User: How does this starting design, a 65-residue minibinder, sit on its target, arsenate reductase from Fulvivirga?

Target: MMVKDNEILFIYNPTSIKDREALAYANSLKHYKVKEYDVTKQVPTKRQLAELSEKLGVGIHSLVNHKSETYIEKYQHADLDRDDLLKAIVKSPSIIKTPIAEFKNTAEFVDSTYEFIKKDMKNK

Starting binder: SLTPKVEAYLKVFAAFGVPTAAIRARLERMSDEEADREAERLFHEFSERFGMEATTRAFKEVLDQ

Co-folded model of the target and the binder:
Amino acid sequence: MMVKDNEILFIYNPTSIKDREALAYANSLKHYKVKEYDVTKQVPTKRQLAELSEKLGVGIHSLVNHKSETYIEKYQHADLDRDDLLKAIVKSPSIIKTPIAEFKNTAEFVDSTYEFIKKDMKNK
Amino acid sequence: SLTPKVEAYLKVFAAFGVPTAAIRARLERMSDEEADREAERLFHEFSERFGMEATTRAFKEVLDQ
Repeated sequence: MMVKDNEILFIYNPTSIKDREALAYANSLKHYKVKEYDVTKQVPTKRQLAELSEKLGVGIHSLVNHKSETYIEKYQHADLDRDDLLKAIVKSPSIIKTPIAEFKNTAEFVDSTYEFIKKDMKNK
Repeated sequence: SLTPKVEAYLKVFAAFGVPTAAIRARLERMSDEEADREAERLFHEFSERFGMEATTRAFKEVLDQ
């Protein structure tokens, strides 16, 4: 999806308390309109994932949470190329490394609410 | 001594009236990595107990100081 100058697209998994906490902080930000993207309700397309990896400055393998149960059970022993990883994410969106804050021209992984707040305070 | 991240968590716990002396003493006996994980675990427990909006607001206020 297109992200405007005053928007955050917040890509998250609602089953994760870390993701819900970071979203609560994002929604408290008064200078951004937060658009929530629940990966369990709407799976990103391969094109959206590729665009996201470019904004993050990483390869597709970095979009995968390698500690997720589904990844460990279904994919960890496979030698998946880029196309196979994209297919795996679309098939099993719970393996996406979340949350991700996507801005117009950049994106970042949100490793913790603490780190998210610290980065936001630096940008003021 | 404790990391700035763990200190911030303790300030949030104190803001909700949680007695923190015993928690601090316990965390100070751990490695930084163990203390970080334990403080984060406690933070998740409090965010569920007190509500994520209130907990996030307290966190923001602590870090603004």

Expert: It lies across two helical stretches of the target. Binder helix 3 meets target Ile17, Arg20 and Glu21, with hydrogen bonds from binder His44 and Ser47 to Glu21 and a salt bridge from binder Glu48 to Arg20. Helix 4 runs from that patch to target Tyr25, Tyr114 and Ile117, while helix 1 rests on Tyr114. The structures and the effect of each swap are computed, not measured.

User: With that as the template, the design each swap is made on and compared with, what does Met52Gln do?

Expert: It is computed to be unfavorable. Met52, on binder helix 4, lies against target Ile17, Arg20 and Glu21, and glutamine reaches the same residues. The difference is probably chemical: a polar amide suits the carbon-rich parts of those side chains less well than methionine does. Met52 stays.

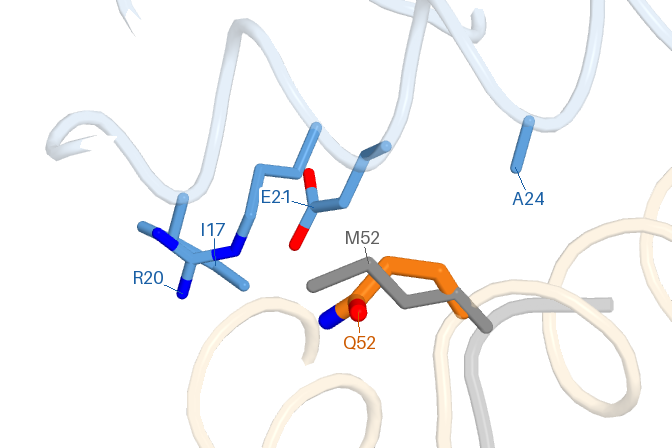
Met52Gln, with the old side chain gray, the new one orange, and target Ile17, Arg20, Glu21 and Ala24 blue. The close-ups each come from a single predicted structure, whose polar contacts are dashed; a bond that most other predictions lack is treated as absent in the text.

User: What about Pro4Glu, on helix 1?

Expert: It comes out ahead in the prediction. Proline only grazes target Tyr114, whereas glutamate forms a salt bridge with target Lys118. Elsewhere, binder Met52 gains target Ala24, and binder Lys60 hydrogen-bonds to target Ser28 and is no longer near the like-charged target Lys124. Any of these may contribute, and Glu4 joins the template.

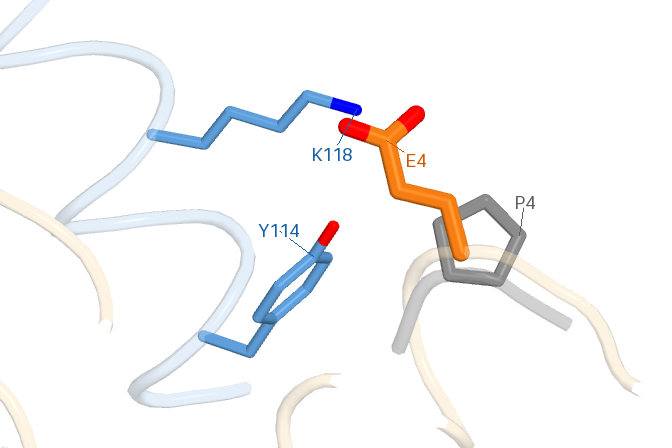
Pro4Glu beside target Tyr114 and Lys118.

User: And Met52Gln on this template?

Expert: Here it is predicted to destabilize the complex greatly. Glutamine touches target Leu23 and Ala24 but gives up Ile17, Arg20 and Glu21, and binder Lys60 loses its hydrogen bonds to target Ser28. Both rounds suggest a preference for a nonpolar side chain, so methionine remains.

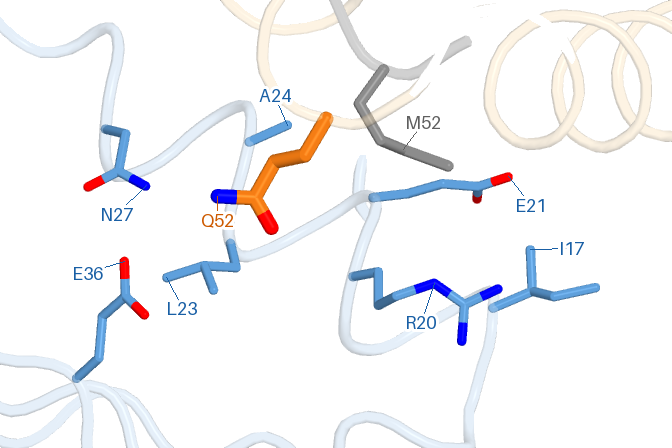
Met52Gln among target Ile17, Arg20, Glu21, Leu23, Ala24, Asn27 and Glu36.

User: How does Phe43His fare?

Expert: It comes out far behind in the prediction and is dropped. Phe43, on binder helix 3, rests against target Glu21. With the smaller, more polar histidine, the binder cannot be placed reliably, so there are no new contacts to interpret.

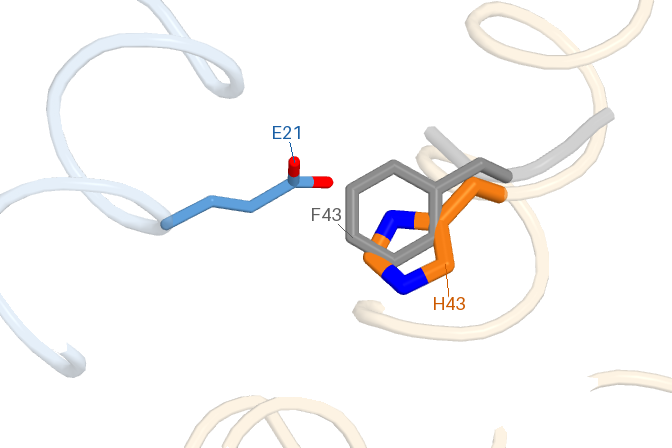
The site of Phe43His, with target Glu21.

User: What happens with Ala8Phe?

Expert: This swap is predicted to stabilize the complex, and it enters the template. On helix 1, alanine touches only target Tyr114, while phenylalanine reaches Ile117 too, plausibly covering more hydrophobic surface. The binder also shifts: its Tyr9 meets target Tyr114, its Met52 meets Leu23, and its Thr55 meets Ala24. The gain comes despite binder Glu4 losing its salt bridge and binder His44 leaving target Ile17 and Lys18.

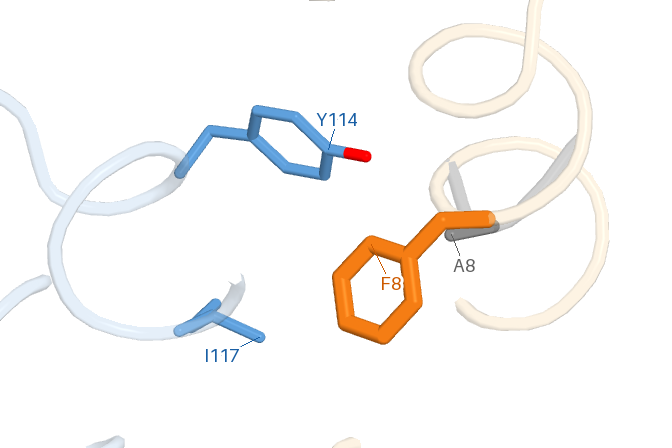
Ala8Phe with target Tyr114 and Ile117, the old binder laid onto the new pose.

User: In the shifted pose, what does Phe43His do?

Expert: It is computed to be strongly unfavorable, so Phe43 stays. Histidine keeps the contact with target Glu21, but nearby binder Ser47 loses its hydrogen bond to that residue. A polar ring may disturb the local arrangement that phenylalanine supports.

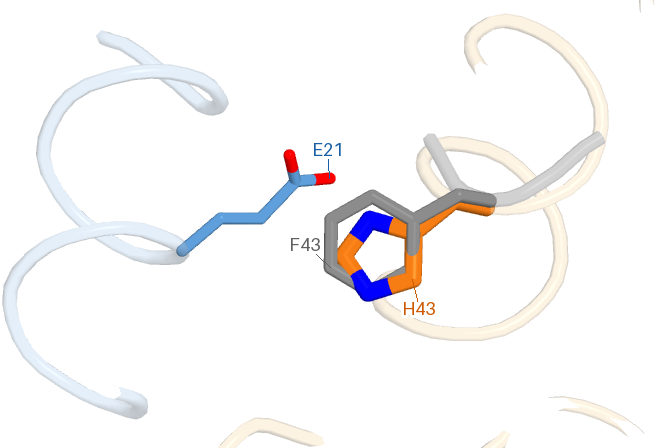
Phe43His next to target Glu21.

User: And Ser47Arg, a turn along helix 3?

Expert: The prediction puts it far behind, and serine is retained. Ser47 touches and hydrogen-bonds to target Glu21, but the arginine variant has no dependable placement. Although arginine could in principle pair with Glu21, target Arg20 is next door, so charge repulsion is one possible explanation.

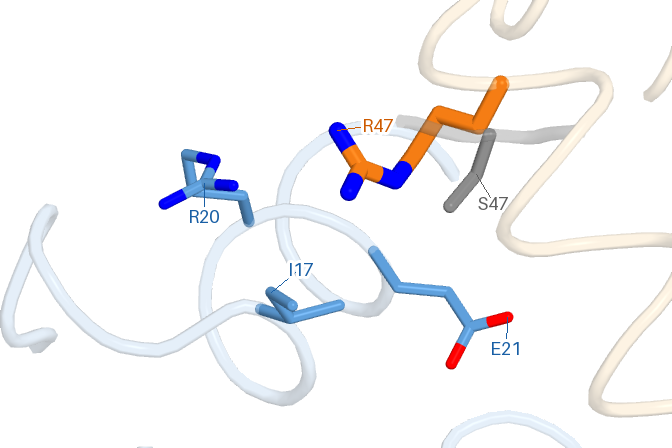
The site of Ser47Arg, with target Ile17, Arg20 and Glu21.

User: What does Thr56Tyr do on helix 4?

Expert: It is predicted to destabilize the complex. In the template, Thr56 hydrogen-bonds to the backbone of target Ala24 and nestles against Ala24, Asn27 and Ser28. Tyrosine keeps only Asn27 and Ser28. Binder Phe59 also leaves target Ile117, and binder Glu48 loses its salt bridge, suggesting that the rigid ring fits awkwardly. Thr56 stays.

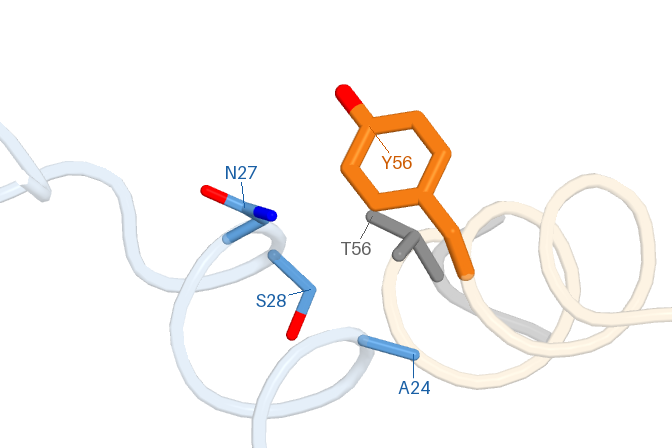
Thr56Tyr with target Ala24, Asn27 and Ser28.

User: How about Phe43Met?

Expert: It comes out level in the prediction, leaving the template unchanged. Methionine lies against target Glu21 as phenylalanine does, and binder His44 regains target Ile17. An aromatic ring therefore seems dispensable here if the replacement is sizeable and nonpolar.

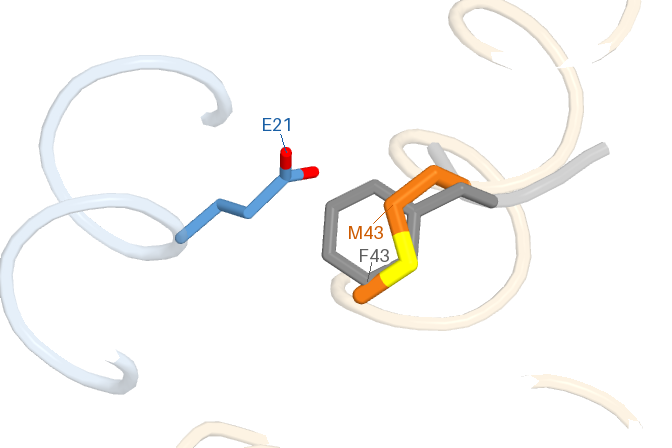
Phe43Met beside target Glu21.

User: What is the effect of Phe59Val?

Expert: A large destabilization is predicted, so it is not kept. From helix 4, Phe59 spans target Ala24, Tyr25 and Ile117, linking both helical stretches. Valine reaches only Tyr25. Binder Met52 also loses target Leu23, Thr55 loses target Ala24, and Thr56 loses its backbone hydrogen bond. The large ring probably helps seat this whole length of helix.

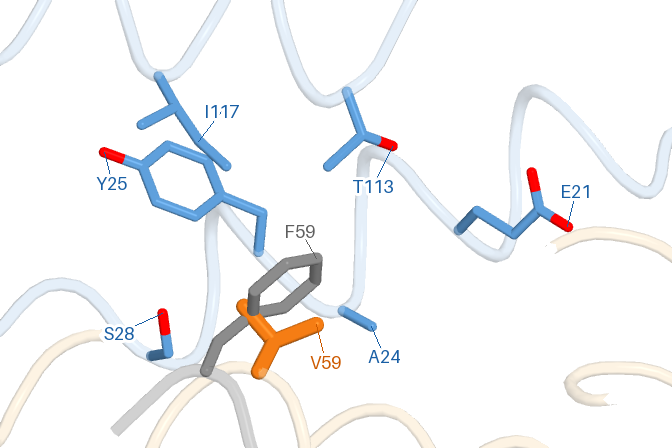
Phe59Val among target Glu21, Ala24, Tyr25, Ser28, Thr113 and Ile117.

User: And Asp64Met, near the end of helix 4?

Expert: It is computed to be about neutral, and Asp64 remains. Aspartate forms a salt bridge with target Lys30, while methionine finds no consistent partner. That peripheral charge pair appears to add little, perhaps because water competes for it.

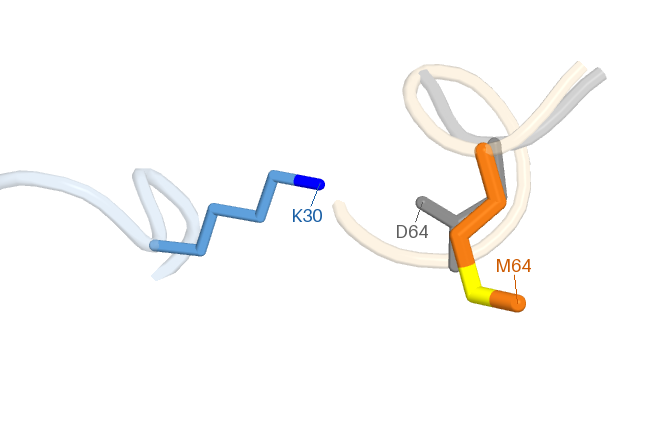
Asp64Met with target Lys30.

User: What does Phe43Tyr give?

Expert: It falls far behind in the prediction and is discarded. Tyrosine still touches target Glu21, adds a hydrogen bond to its backbone and reaches target Thr113, while binder Glu48 loses target Ile17. These contacts do not readily explain so large a drop. A cost for burying the hydroxyl would fit with histidine faring poorly and methionine being tolerated.

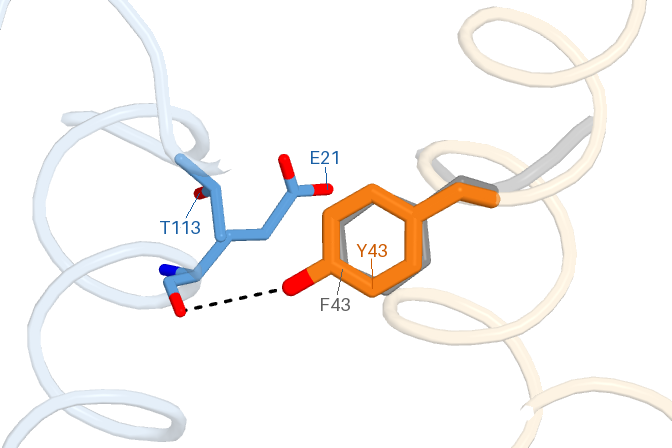
Phe43Tyr with target Glu21 and Thr113.

User: What about reversing a charge with Glu48Lys?

Expert: The prediction hardly changes. Glu48, on helix 3, touches target Ile17 and pairs with target Arg20, whereas lysine merely brushes Ile17. Binder Met52 meanwhile trades target Leu23 for Glu21. The salt bridge seems expendable, though the template keeps Glu48.

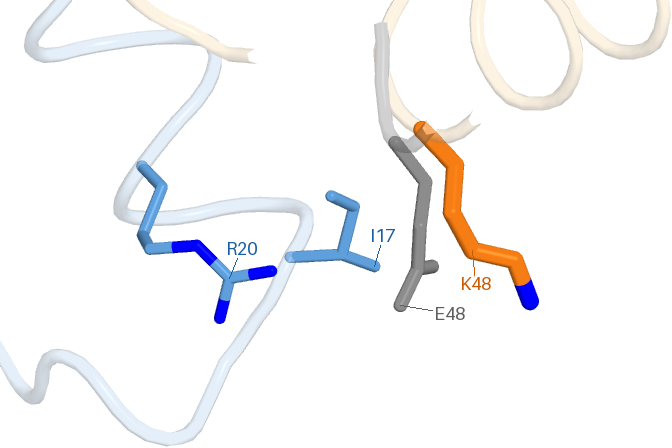
Glu48Lys beside target Ile17 and Arg20.

User: How does Thr56Met compare with the template?

Expert: The two are computed to be about even, so threonine stays. Methionine gives up the backbone hydrogen bond but still touches target Ala24, Asn27 and Ser28. Binder Glu48 loses its salt bridge here too, so those two lost bonds are unlikely to explain the tyrosine result alone. A flexible chain may simply fit where a ring does not.

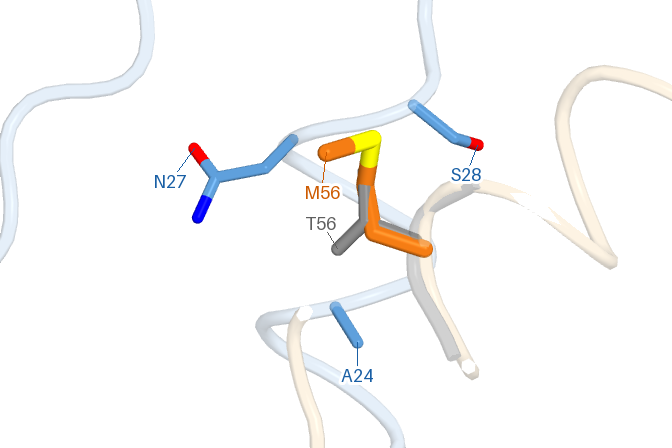
Thr56Met with target Ala24, Asn27 and Ser28.

User: What happens with Lys5Asn, on helix 1?

Expert: It is computed to be unfavorable, and Lys5 is kept. Lysine lies along target Tyr114. Asparagine hydrogen-bonds to that tyrosine and also touches target Lys118, and binder Asp36 gains its own hydrogen bond to Tyr114. However, binder Phe8 comes off Tyr114, among other rearrangements. The new polar contacts may be a poor exchange for that aromatic packing.

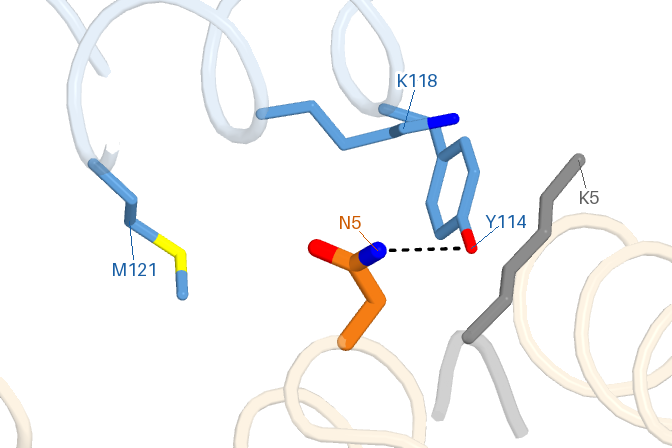
Lys5Asn with target Tyr114, Lys118 and Met121.

User: And Glu4Arg?

Expert: It is predicted to leave stability much the same, so Glu4 stays. Both side chains only skim target Tyr114. The salt bridge with target Lys118 is absent in the shifted pose, which probably explains why charge matters little here now.

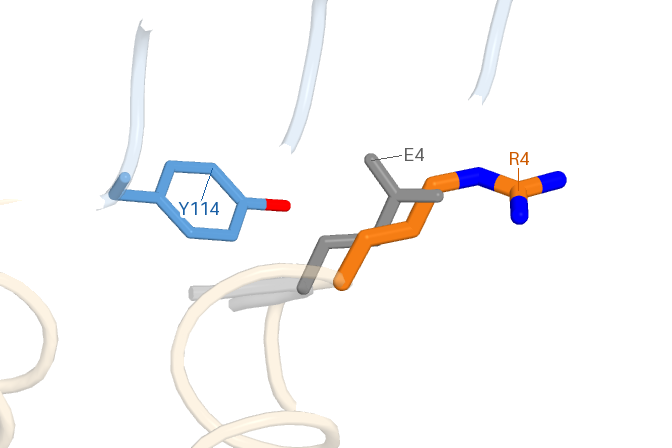
Glu4Arg near target Tyr114.

User: What does His44Arg do on helix 3?

Expert: It roughly ties with the template in the prediction and is not adopted. Histidine touches and hydrogen-bonds to target Glu21. Arginine makes a salt bridge instead and reaches target Ile17, while binder Ser47 loses its packing against Glu21. Either seems an adequate partner for that carboxylate.

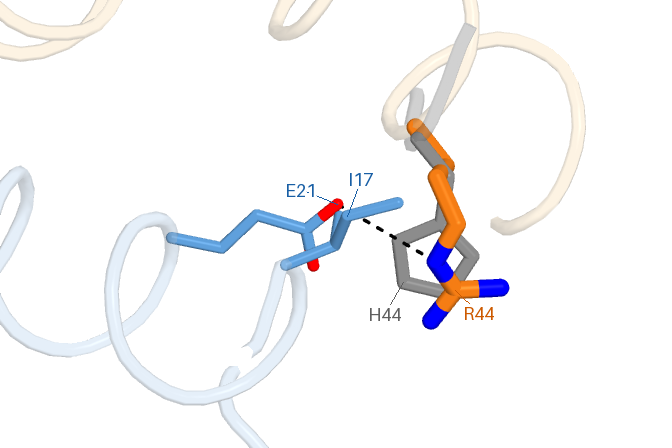
His44Arg with target Ile17 and Glu21.

User: How does Ser47Phe fare?

Expert: It is computed to be favorable and joins the template. Phenylalanine gives up serine's hydrogen bond to target Glu21 but spreads across Ile17, Arg20 and Glu21, while binder Thr56 loses its packing against target Ala24. Covering the isoleucine and the carbon stems of the charged residues likely outweighs those losses. Given the arginine result, size alone does not seem to be enough.

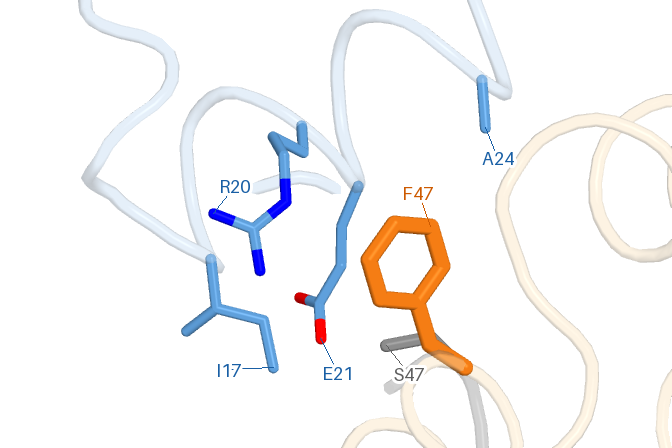
Ser47Phe among target Ile17, Arg20, Glu21 and Ala24.

User: Which design is best overall?

Expert: The one carrying Pro4Glu + Ala8Phe + Ser47Phe, which comes out far ahead of the start in the prediction and has a confidently modelled interface.

Final binder: SLTEKVEFYLKVFAAFGVPTAAIRARLERMSDEEADREAERLFHEFFERFGMEATTRAFKEVLDQ

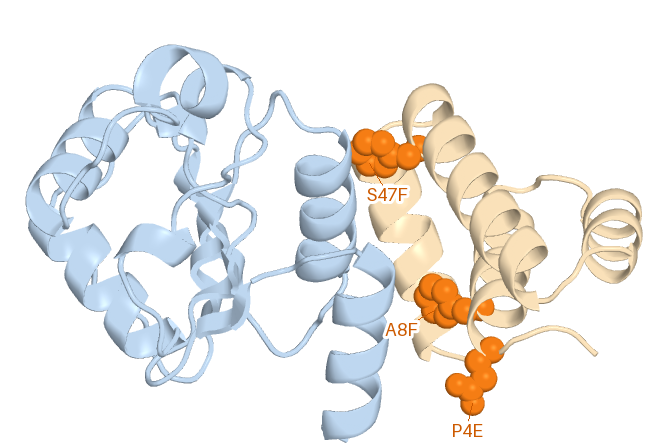
The final complex, with the target pale blue, the binder pale orange, and side chains that differ from the start as orange spheres.

User: What does this target want from a binder?

Expert: The predictions favor broad nonpolar coverage of its two helical stretches. Aromatic rings suit binder position 8, against target Tyr114 and Ile117; position 47, across target Ile17, Arg20 and Glu21; and position 59, spanning target Ala24, Tyr25 and Ile117. Binder position 52 does better with methionine than glutamine, and position 43 accepts phenylalanine or methionine.

Around that core, they favor lysine over asparagine at binder position 5, and accept histidine or arginine at 44 to partner target Glu21, and threonine or methionine at 56. Charge at 48 and 64 appears to matter little, as does charge at 4 once Phe8 is present.

The choices predicted to hurt are polar groups at 43 or 52, arginine at 47, tyrosine at 56 and a small side chain such as valine at 59. An added hydrogen bond is no assurance of a predicted gain on this surface, especially if it displaces hydrophobic packing.